Designing an antibody Fv against an Mth938 domain-containing protein

The target, an Mth938 domain-containing protein from Didymodactylos carnosus: MDENADVRKKSPKINSISWGHMDVDGIGKGKDFKLYPGGASEWDWNVSNTKHTPGIQLMDVEELIRHESEYIVLSKGMKNQLEISKEVREHLENVKGSSSIKEYYIKTTEEAVEIYNKLANGNKRVGALIHSTC

The starting Fv: VH: QVQLVQSGAEVRKPGASVKVSCKASGDTSTSYLISWVRQAPGQGLEWMGGISMGSGKENYAQAFQGRVTITANESTSTAYMELSSLRSEDTAIYYCARQQGIFLHLLYWGAGTLVTVSS VL: DIQMTQSPSTLSASIGDRVTITCRASEGLYSLLAWYQQKPGKAPKLLIYKASSSESGAPSRFSGSGSGTDFTLTISSLQPDDFATYYCQQAFRLPLTFGGGTKLEIK

Predicted complex (target, then binder):
């Protein structure tokens, strides 16, 4: 059972990233992605009213958890212009290890992609919010 | 669709212990916090503590530290709360409840277990 | 520990009234506050989370507002079914803590 479990629930690899362009294996191309175990989708900032300031919102992260992510990777954009709201930063620290999240990372987009792919390749249940522009 | 089923009512004498169970069923995530909340007759809600089903990490309210023990059997999705050195003021309904996603609010609640402590 | 002060403790109102219940936290919660309704003999029921987000199944007449330390639950037009006790709860960090409750009596 252990070795033949649910292979459909793997976090997809990011094949390439550049300014305004991201290719997600088996999914397609886009600018901003939500990635998680089992898939990825376009990250529409209007849904959660996300803006560069104050940054990523809890509802953005909640979607990753709804898709069973246990490791969370948040990108700050290619030029570090995307903030992580203070609410998100403090709440992630408050719940790390004591509820649904094992660990989280807040990085520039290039570093975020690197960490995400490492975790995904290691079969971790990783979710990410990746912003490929500023 | 998540349901929390608690064990039945209990009667105890002062000084005894009681252990209440809470079994989660339905479309259950593999990692979540199960909390225990009590309510004495005519009183408010009081969080006692909780356990993370994914990590096994326990958290207790200071008022209950040393008297409450929260454990889990993750293979059966069951949490347990044991309260020792019972007093008459421990007479209450004991609820288990589960958080939702990344949030710490309590979305799913058991029906409660009445524990009566009387001589 | 985060102290939650809820007021009023008892509130009497007529059907059709706009009702407001307040909750004050001893520390800033950002938006991480929840509201529950509890009817006699029943477990609490989540109405509002993240200060202003409605739980599915909550009647639209219930709304939440506030951030930081000051929060409000509003019932826009009181109905007979709203006779209950209401609790706020900070959902910011463990240990979780509740307000003292507001018993809403319809009169």

Numbering is sequential along each chain. Antibody residues are marked VH or VL, and unmarked residues belong to the target. All structures and binding effects here are computed, not measured.

The site spans two helical stretches, Leu58 to Arg66 and Lys86 to Val95, with neighboring loops carrying Glu68, Glu70, Gly97 to Ile101, and Arg125. At the start, CDR-H3 lies against both helices, CDR-H2 reaches Gly97 and Ser98, and CDR-L1 and CDR-L3 meet Glu87, Glu90, His91 and Asn94. Each round modifies the best design so far and is compared with it.

Round 1. VH serine 55 to glycine and VH phenylalanine 103 to aspartate give a variant predicted to bind worse. In CDR-H2, VH position 55 loses its hydrogen bond to the Gly97 backbone. In CDR-H3, the ring that covered Leu58, Met59 and Glu62 becomes a carboxylate that only grazes His91. A negative charge probably suits this greasy, acid-edged patch poorly. Neither mutation is kept.

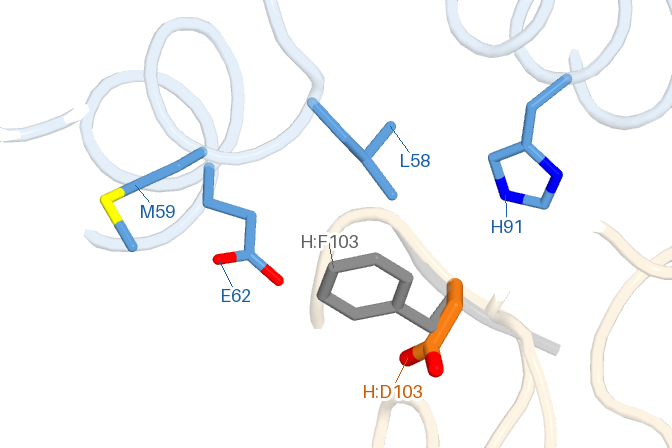
VH phenylalanine 103 to aspartate beside Leu58, Met59, Glu62 and His91, with the old side chain gray, the new one orange and target residues blue. In every panel, a dashed line is a polar contact in that particular model; the text goes by what most predictions agree on, which may be fewer bonds.

Round 2. With VL serine 31 to glycine and VL phenylalanine 92 to leucine, predicted binding deteriorates sharply. The CDR-L1 serine hydrogen-bonded to Glu87, and the CDR-L3 ring rested on Glu90. The variant has no reliable placement, so its contacts cannot be read, and it is dropped.

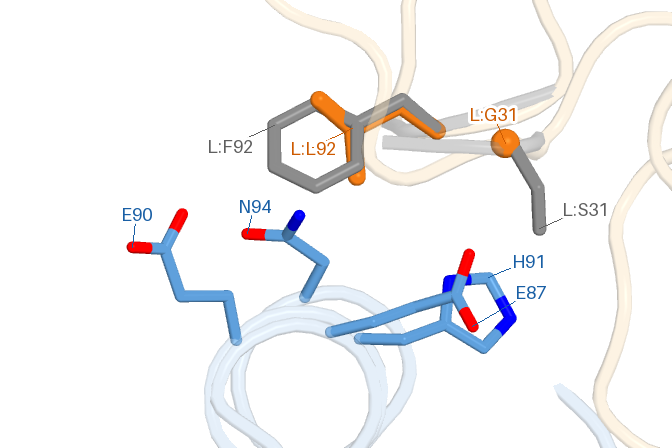
VL serine 31 to glycine and VL phenylalanine 92 to leucine, overlaid on the earlier pose near Glu87, Glu90, His91 and Asn94.

Round 3. Carrying VH glycine 101 to isoleucine, VH leucine 104 to arginine and VL phenylalanine 92 to tyrosine, the Fv is expected to attach more firmly. VH Ile101 packs against Ile65, which glycine only brushed. VH Arg104 retains leucine's contacts with His91 and Val95, while its polar tip hydrogen-bonds to Ser98 and the Asn94 backbone. VL Tyr92 adds a hydrogen bond to Glu90. Any of these could contribute, and all three are carried forward.

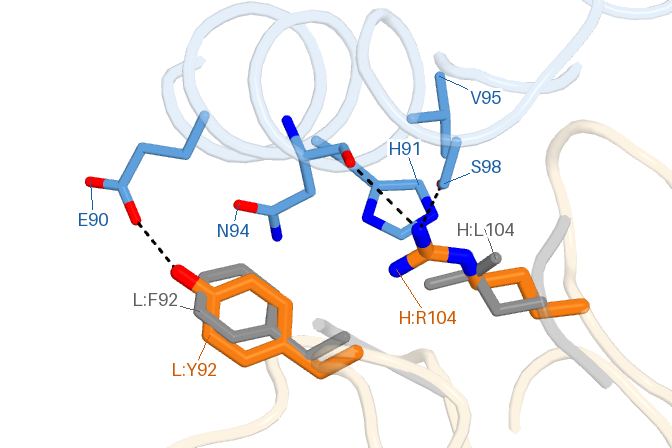
VH leucine 104 to arginine and VL phenylalanine 92 to tyrosine, with Glu90, His91, Asn94, Val95 and Ser98.

Round 4. VH serine 55 to arginine, VH phenylalanine 103 to tyrosine and VL tyrosine 92 to asparagine are predicted to make a much poorer binder. The old residues touched the Ser99 backbone, the Leu58 patch and Glu90, respectively. No trustworthy pose emerges to show which replacement is responsible, and none is kept.

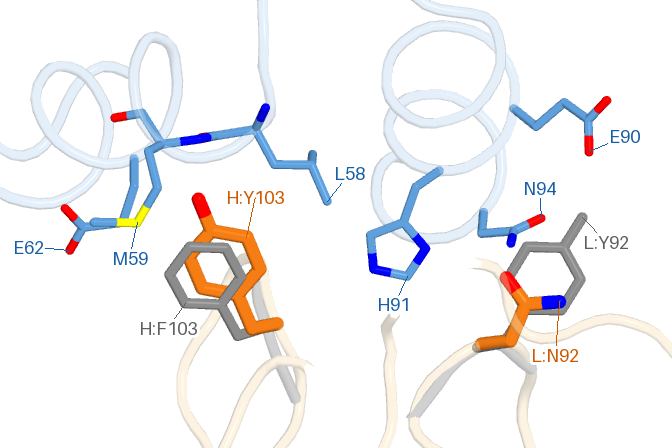
VH phenylalanine 103 to tyrosine and VL tyrosine 92 to asparagine, overlaid on the earlier pose near Leu58, Met59, Glu62, Glu90 and Asn94.

Round 5. For VH glycine 54 to arginine with VH leucine 107 to aspartate, the computed verdict is beneficial. Where glycine made no lasting contact, VH Arg54 forms a salt bridge from CDR-H2 to Glu68, despite the like charge of nearby Arg125. VH position 107, in CDR-H3, has no stable target contact before or after. The arginine is the more obvious explanation, though it is not tested alone. Both mutations stay.

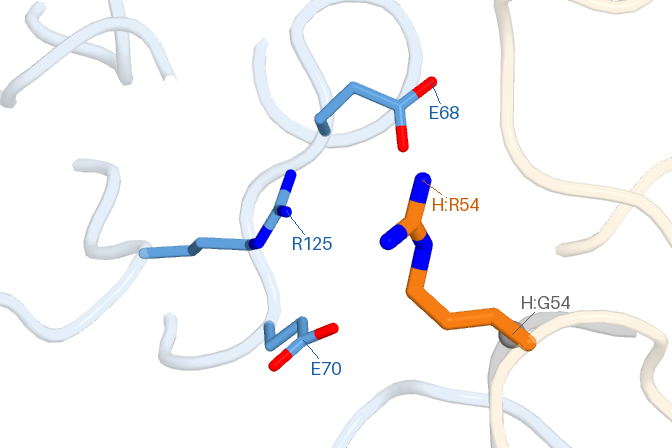
VH glycine 54 to arginine, with Glu68, Glu70 and Arg125.

Round 6. VH phenylalanine 103 to methionine and VL leucine 32 to asparagine greatly destabilize the modelled complex. VH Met103 still covers Leu58, but in CDR-L1, VL Asn32 trades packing on Leu58 and His91 for a hydrogen bond to Glu87. VL Ser31 also loses a hydrogen bond to that glutamate. The new polar contact may be poor compensation for the lost packing. The pair is discarded.

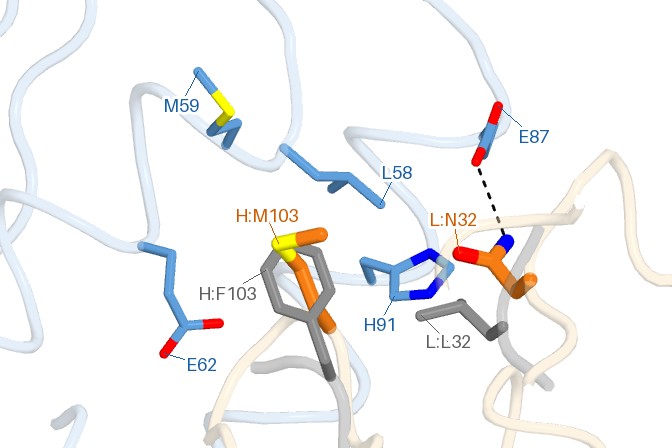
VH phenylalanine 103 to methionine and VL leucine 32 to asparagine, with Leu58, Met59, Glu62, Glu87 and His91.

Round 7. The variant with VH threonine 30 to arginine and VH arginine 104 to isoleucine is predicted to bind far worse. VH position 30, in CDR-H1, remains marginal near Glu68. VH Ile104 hardly reaches His91 and Val95, and its side chain cannot hydrogen-bond to Asn94 or Ser98, making it the likelier cause. Neither mutation is retained.

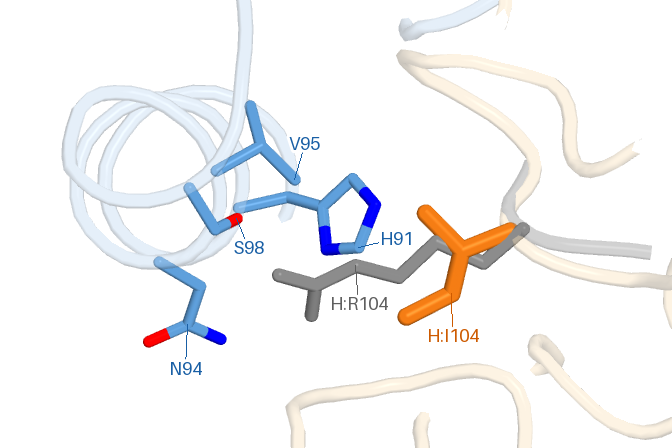
VH arginine 104 to isoleucine, with His91, Asn94, Val95 and Ser98.

Round 8. With VH serine 52 to threonine and VL tyrosine 92 to asparagine, predicted binding falls steeply. The CDR-H2 serine lay against Ser99, and the tyrosine bonded to Glu90 and Asn94. As in round 4, a variant containing VL Asn92 has no dependable pose, which casts suspicion on the asparagine without isolating it. Both mutations are dropped.

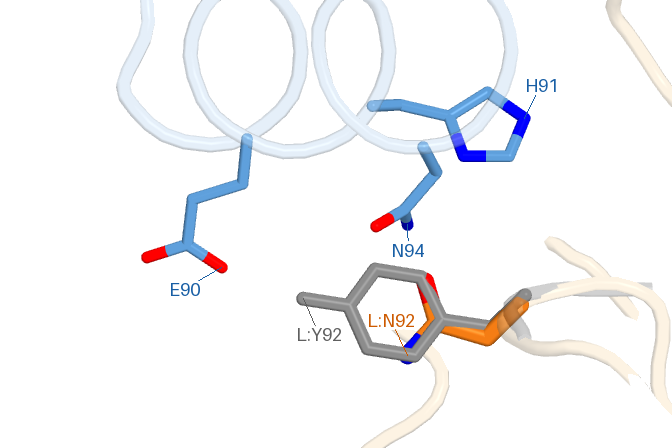
VL tyrosine 92 to asparagine, overlaid on the earlier pose near Glu90, His91 and Asn94.

Round 9. Carrying VH threonine 30 to lysine, VH lysine 57 to serine and VL tyrosine 92 to leucine, the Fv is expected to attach about as firmly. VH Lys30 stays peripheral, and VH Ser57 preserves CDR-H2 contact with Gly97 and Ser98. VL Leu92 keeps the backbone bond to Asn94 but loses the bond to Glu90, which VL Arg93 now meets in a salt bridge, perhaps compensating. The best design so far stands.

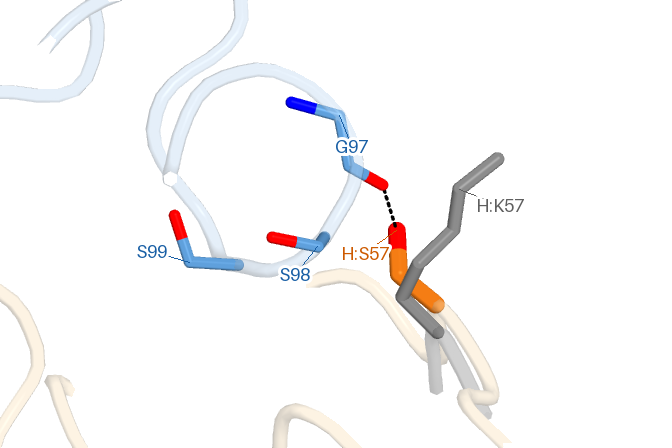
VH lysine 57 to serine, with Gly97, Ser98 and Ser99.

Round 10. VH isoleucine 102 to phenylalanine and VH phenylalanine 103 to leucine are predicted to make a better binder. VH Phe102 keeps isoleucine's contacts with Leu58, Glu62, Ile65 and the His91 side of the site, and extends its packing to Val61, Leu92 and Val95. VH Leu103 still covers Leu58 and Glu62 and adds Met59. The larger residue at VH 102 plausibly fills the hydrophobic space between the helices more completely. Both mutations are carried forward.

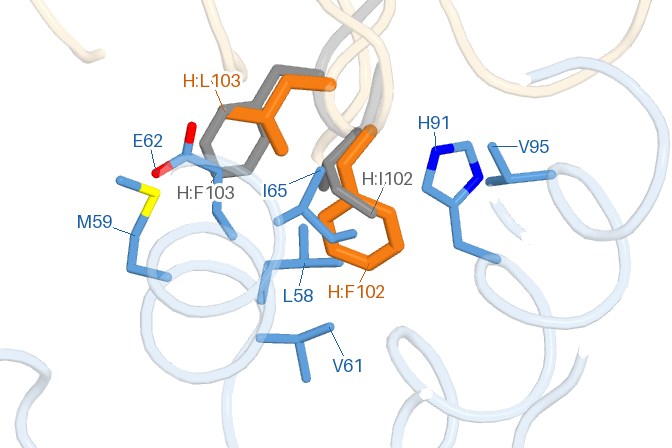
VH isoleucine 102 to phenylalanine and VH phenylalanine 103 to leucine, with Leu58, Met59, Val61, Glu62, Ile65, His91 and Val95.

Round 11. For VH leucine 33 to phenylalanine with VL tyrosine 92 to glycine, the computed effect is negligible. VH Phe33 brings CDR-H1 against Ser99, where leucine only skimmed Ser98. VL Gly92 loses the bonds to Glu90 and Asn94. Either the changes offset each other or the tyrosine contributes little. Neither is adopted.

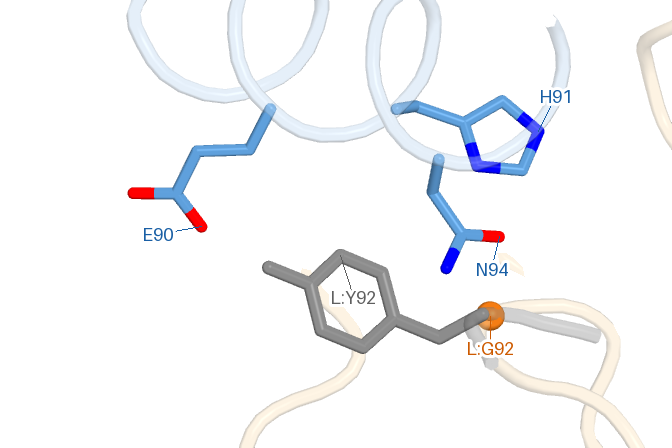
VL tyrosine 92 to glycine, with Glu90, His91 and Asn94.

Round 12. VH arginine 54 to tyrosine, VL leucine 32 to methionine and VL tyrosine 92 to arginine destabilize the modelled complex. VH Tyr54 gives up arginine's packing on Glu68 and its salt bridges, which by now include Glu70. VL Met32 preserves leucine's contacts, and VL Arg92 gains a salt bridge to Glu90. Disengaging from Glu68 may be the main cost. All three are set aside.

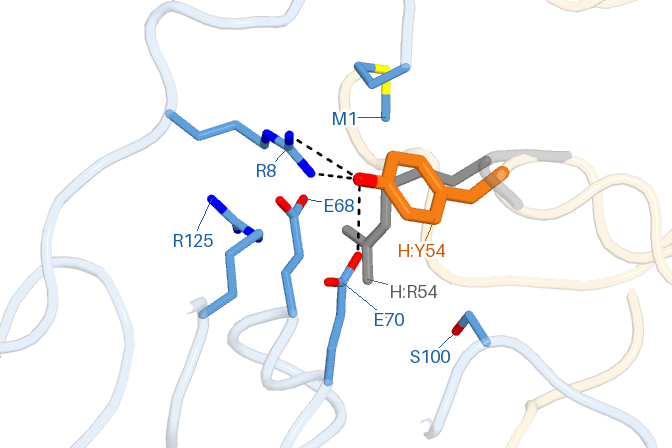
VH arginine 54 to tyrosine, with Glu68, Glu70, Arg8 and Arg125.

Round 13. The variant with VH isoleucine 101 to arginine and VL leucine 94 to isoleucine is predicted to bind much worse. VH Ile101 packed against the target's Ile65 and Ile101, whereas arginine finds no steady partner, suggesting that a long, charged side chain fits badly here. VL position 94, in CDR-L3, loses only a faint contact with Ser98. The variant is dropped.

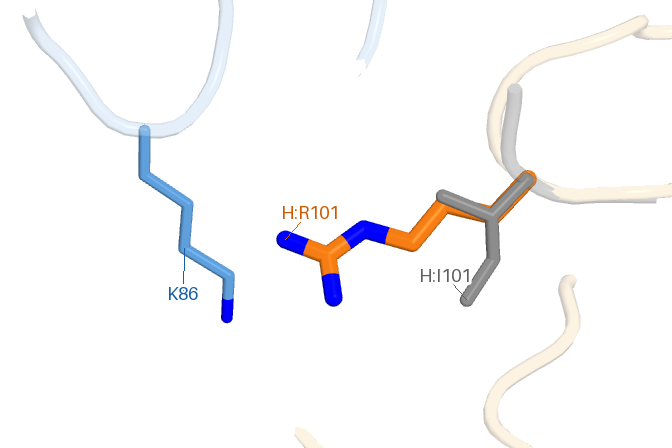
VH isoleucine 101 to arginine, with the old binder overlaid on the new pose and Lys86 drawn.

Round 14. With VH asparagine 59 to leucine, VH isoleucine 101 to glutamine and VL leucine 32 to threonine, predicted binding weakens. In CDR-H2, VH Leu59 loses a hydrogen bond to the Ser98 backbone. VH Gln101 leaves the two target isoleucines to bond with Ser100, and VL Thr32 no longer reaches Leu58. As in round 6, new hydrogen bonds seem not to repay lost packing. None is kept.

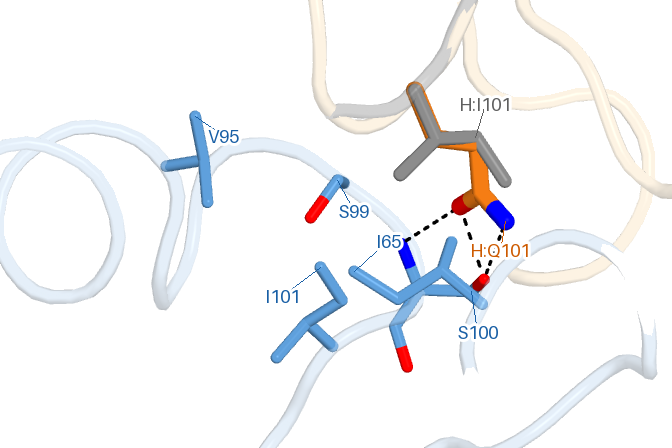
VH isoleucine 101 to glutamine, with Ile65, Ser100 and Ile101 of the target.

Round 15. Carrying VH arginine 104 to valine and VL alanine 91 to histidine, the Fv is expected to attach far less firmly. The CDR-L3 residue only grazes the target's His91 in either form. VH Val104 loses the bonds to Asn94 and Ser98 and most of the contact with Val95. Echoing round 7, this suggests that the position needs reach and a polar tip. Both are rejected.

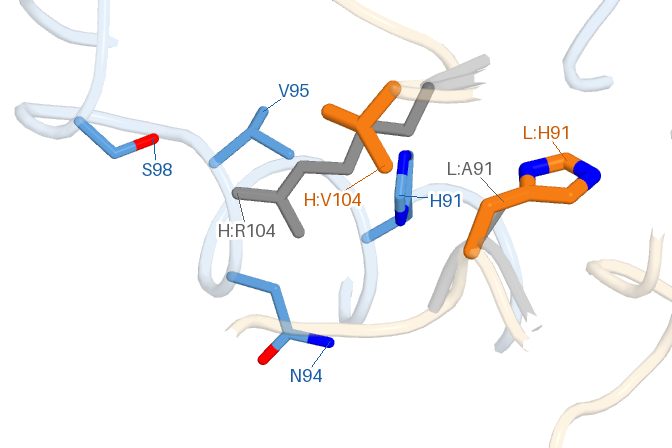
VH arginine 104 to valine and VL alanine 91 to histidine, with the target's His91, Asn94, Val95 and Ser98.

Round 16. VH leucine 33 to valine and VH arginine 54 to leucine are predicted to leave binding about the same. VH Val33 loses a marginal contact with Ser98. VH Leu54 cannot form salt bridges, but it packs against Glu68 and Glu70 and removes the like charge near Arg125. Since the tyrosine in round 12 barely engaged this patch, contact may matter more here than charge. The best design so far remains.

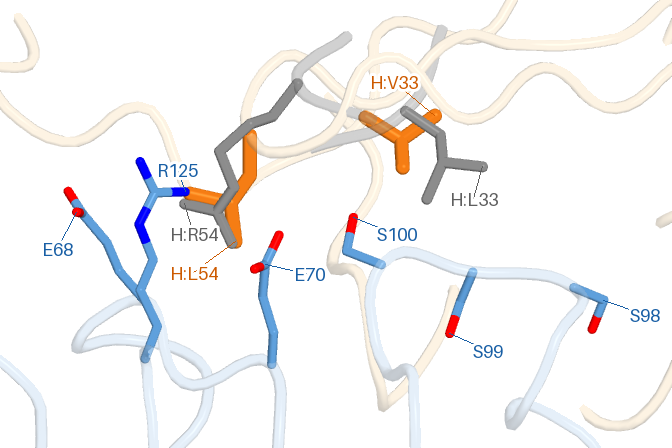
VH arginine 54 to leucine and VH leucine 33 to valine, with Glu68, Glu70, Ser98 and Arg125.

Round 17. For VH leucine 33 to proline with VL tyrosine 92 to threonine, the computed verdict is little change. VH Pro33 sits clear of the target, while VL Thr92 loses the Glu90 bond and keeps the backbone bond to Asn94. Both positions appear fairly tolerant. Neither mutation is adopted.

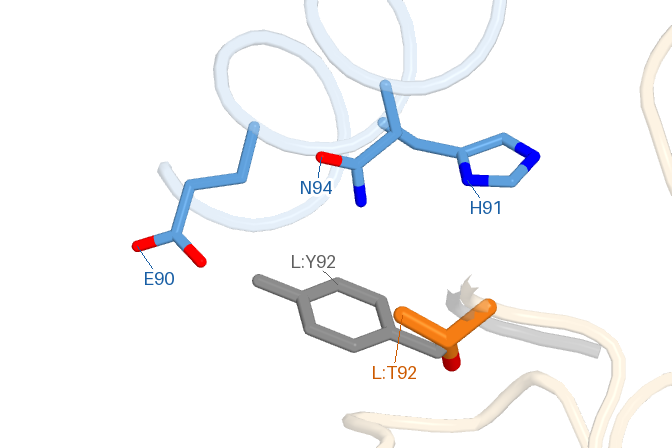
VL tyrosine 92 to threonine, with Glu90, His91 and Asn94.

The best design overall comes from round 10 and is predicted to bind far better than the start, with a confidently modelled interface. It carries VH Arg54, Ile101, Phe102, Leu103, Arg104 and Asp107, plus VL Tyr92.

Its sequence: VH: QVQLVQSGAEVRKPGASVKVSCKASGDTSTSYLISWVRQAPGQGLEWMGGISMRSGKENYAQAFQGRVTITANESTSTAYMELSSLRSEDTAIYYCARQQIFLRHLDYWGAGTLVTVSS VL: DIQMTQSPSTLSASIGDRVTITCRASEGLYSLLAWYQQKPGKAPKLLIYKASSSESGAPSRFSGSGSGTDFTLTISSLQPDDFATYYCQQAYRLPLTFGGGTKLEIK

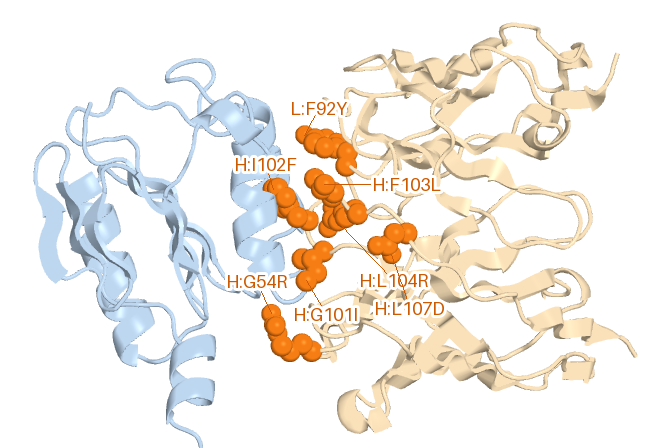
The final complex, with the target pale blue, the binder pale orange and side chains that differ from the start as orange spheres.

Because the mutations come in groups, lessons about single positions are inferences. The predictions favor a hydrophobic CDR-H3 core: isoleucine at VH 101 against Ile65, phenylalanine at VH 102 between the helices, and leucine at VH 103 over Leu58 and Met59. Beside it, they favor arginine at VH 104 reaching Ser98 and leucine at VL 32 covering Leu58 and His91. At the acidic rim, the favored design keeps VL Tyr30 and VL Ser31 against Glu90 and Glu87, while either arginine or leucine at VH 54 can engage Glu68 and Glu70. VH 33 and VL 92 accept varied side chains.

The predictions argue against charged or polar residues at VH 101, VH 103 and VL 32, against short branched residues at VH 104, and tentatively against asparagine at VL 92. Overall, they favor covering the hydrophobic center first and adding polar contacts around it where these cost no packing.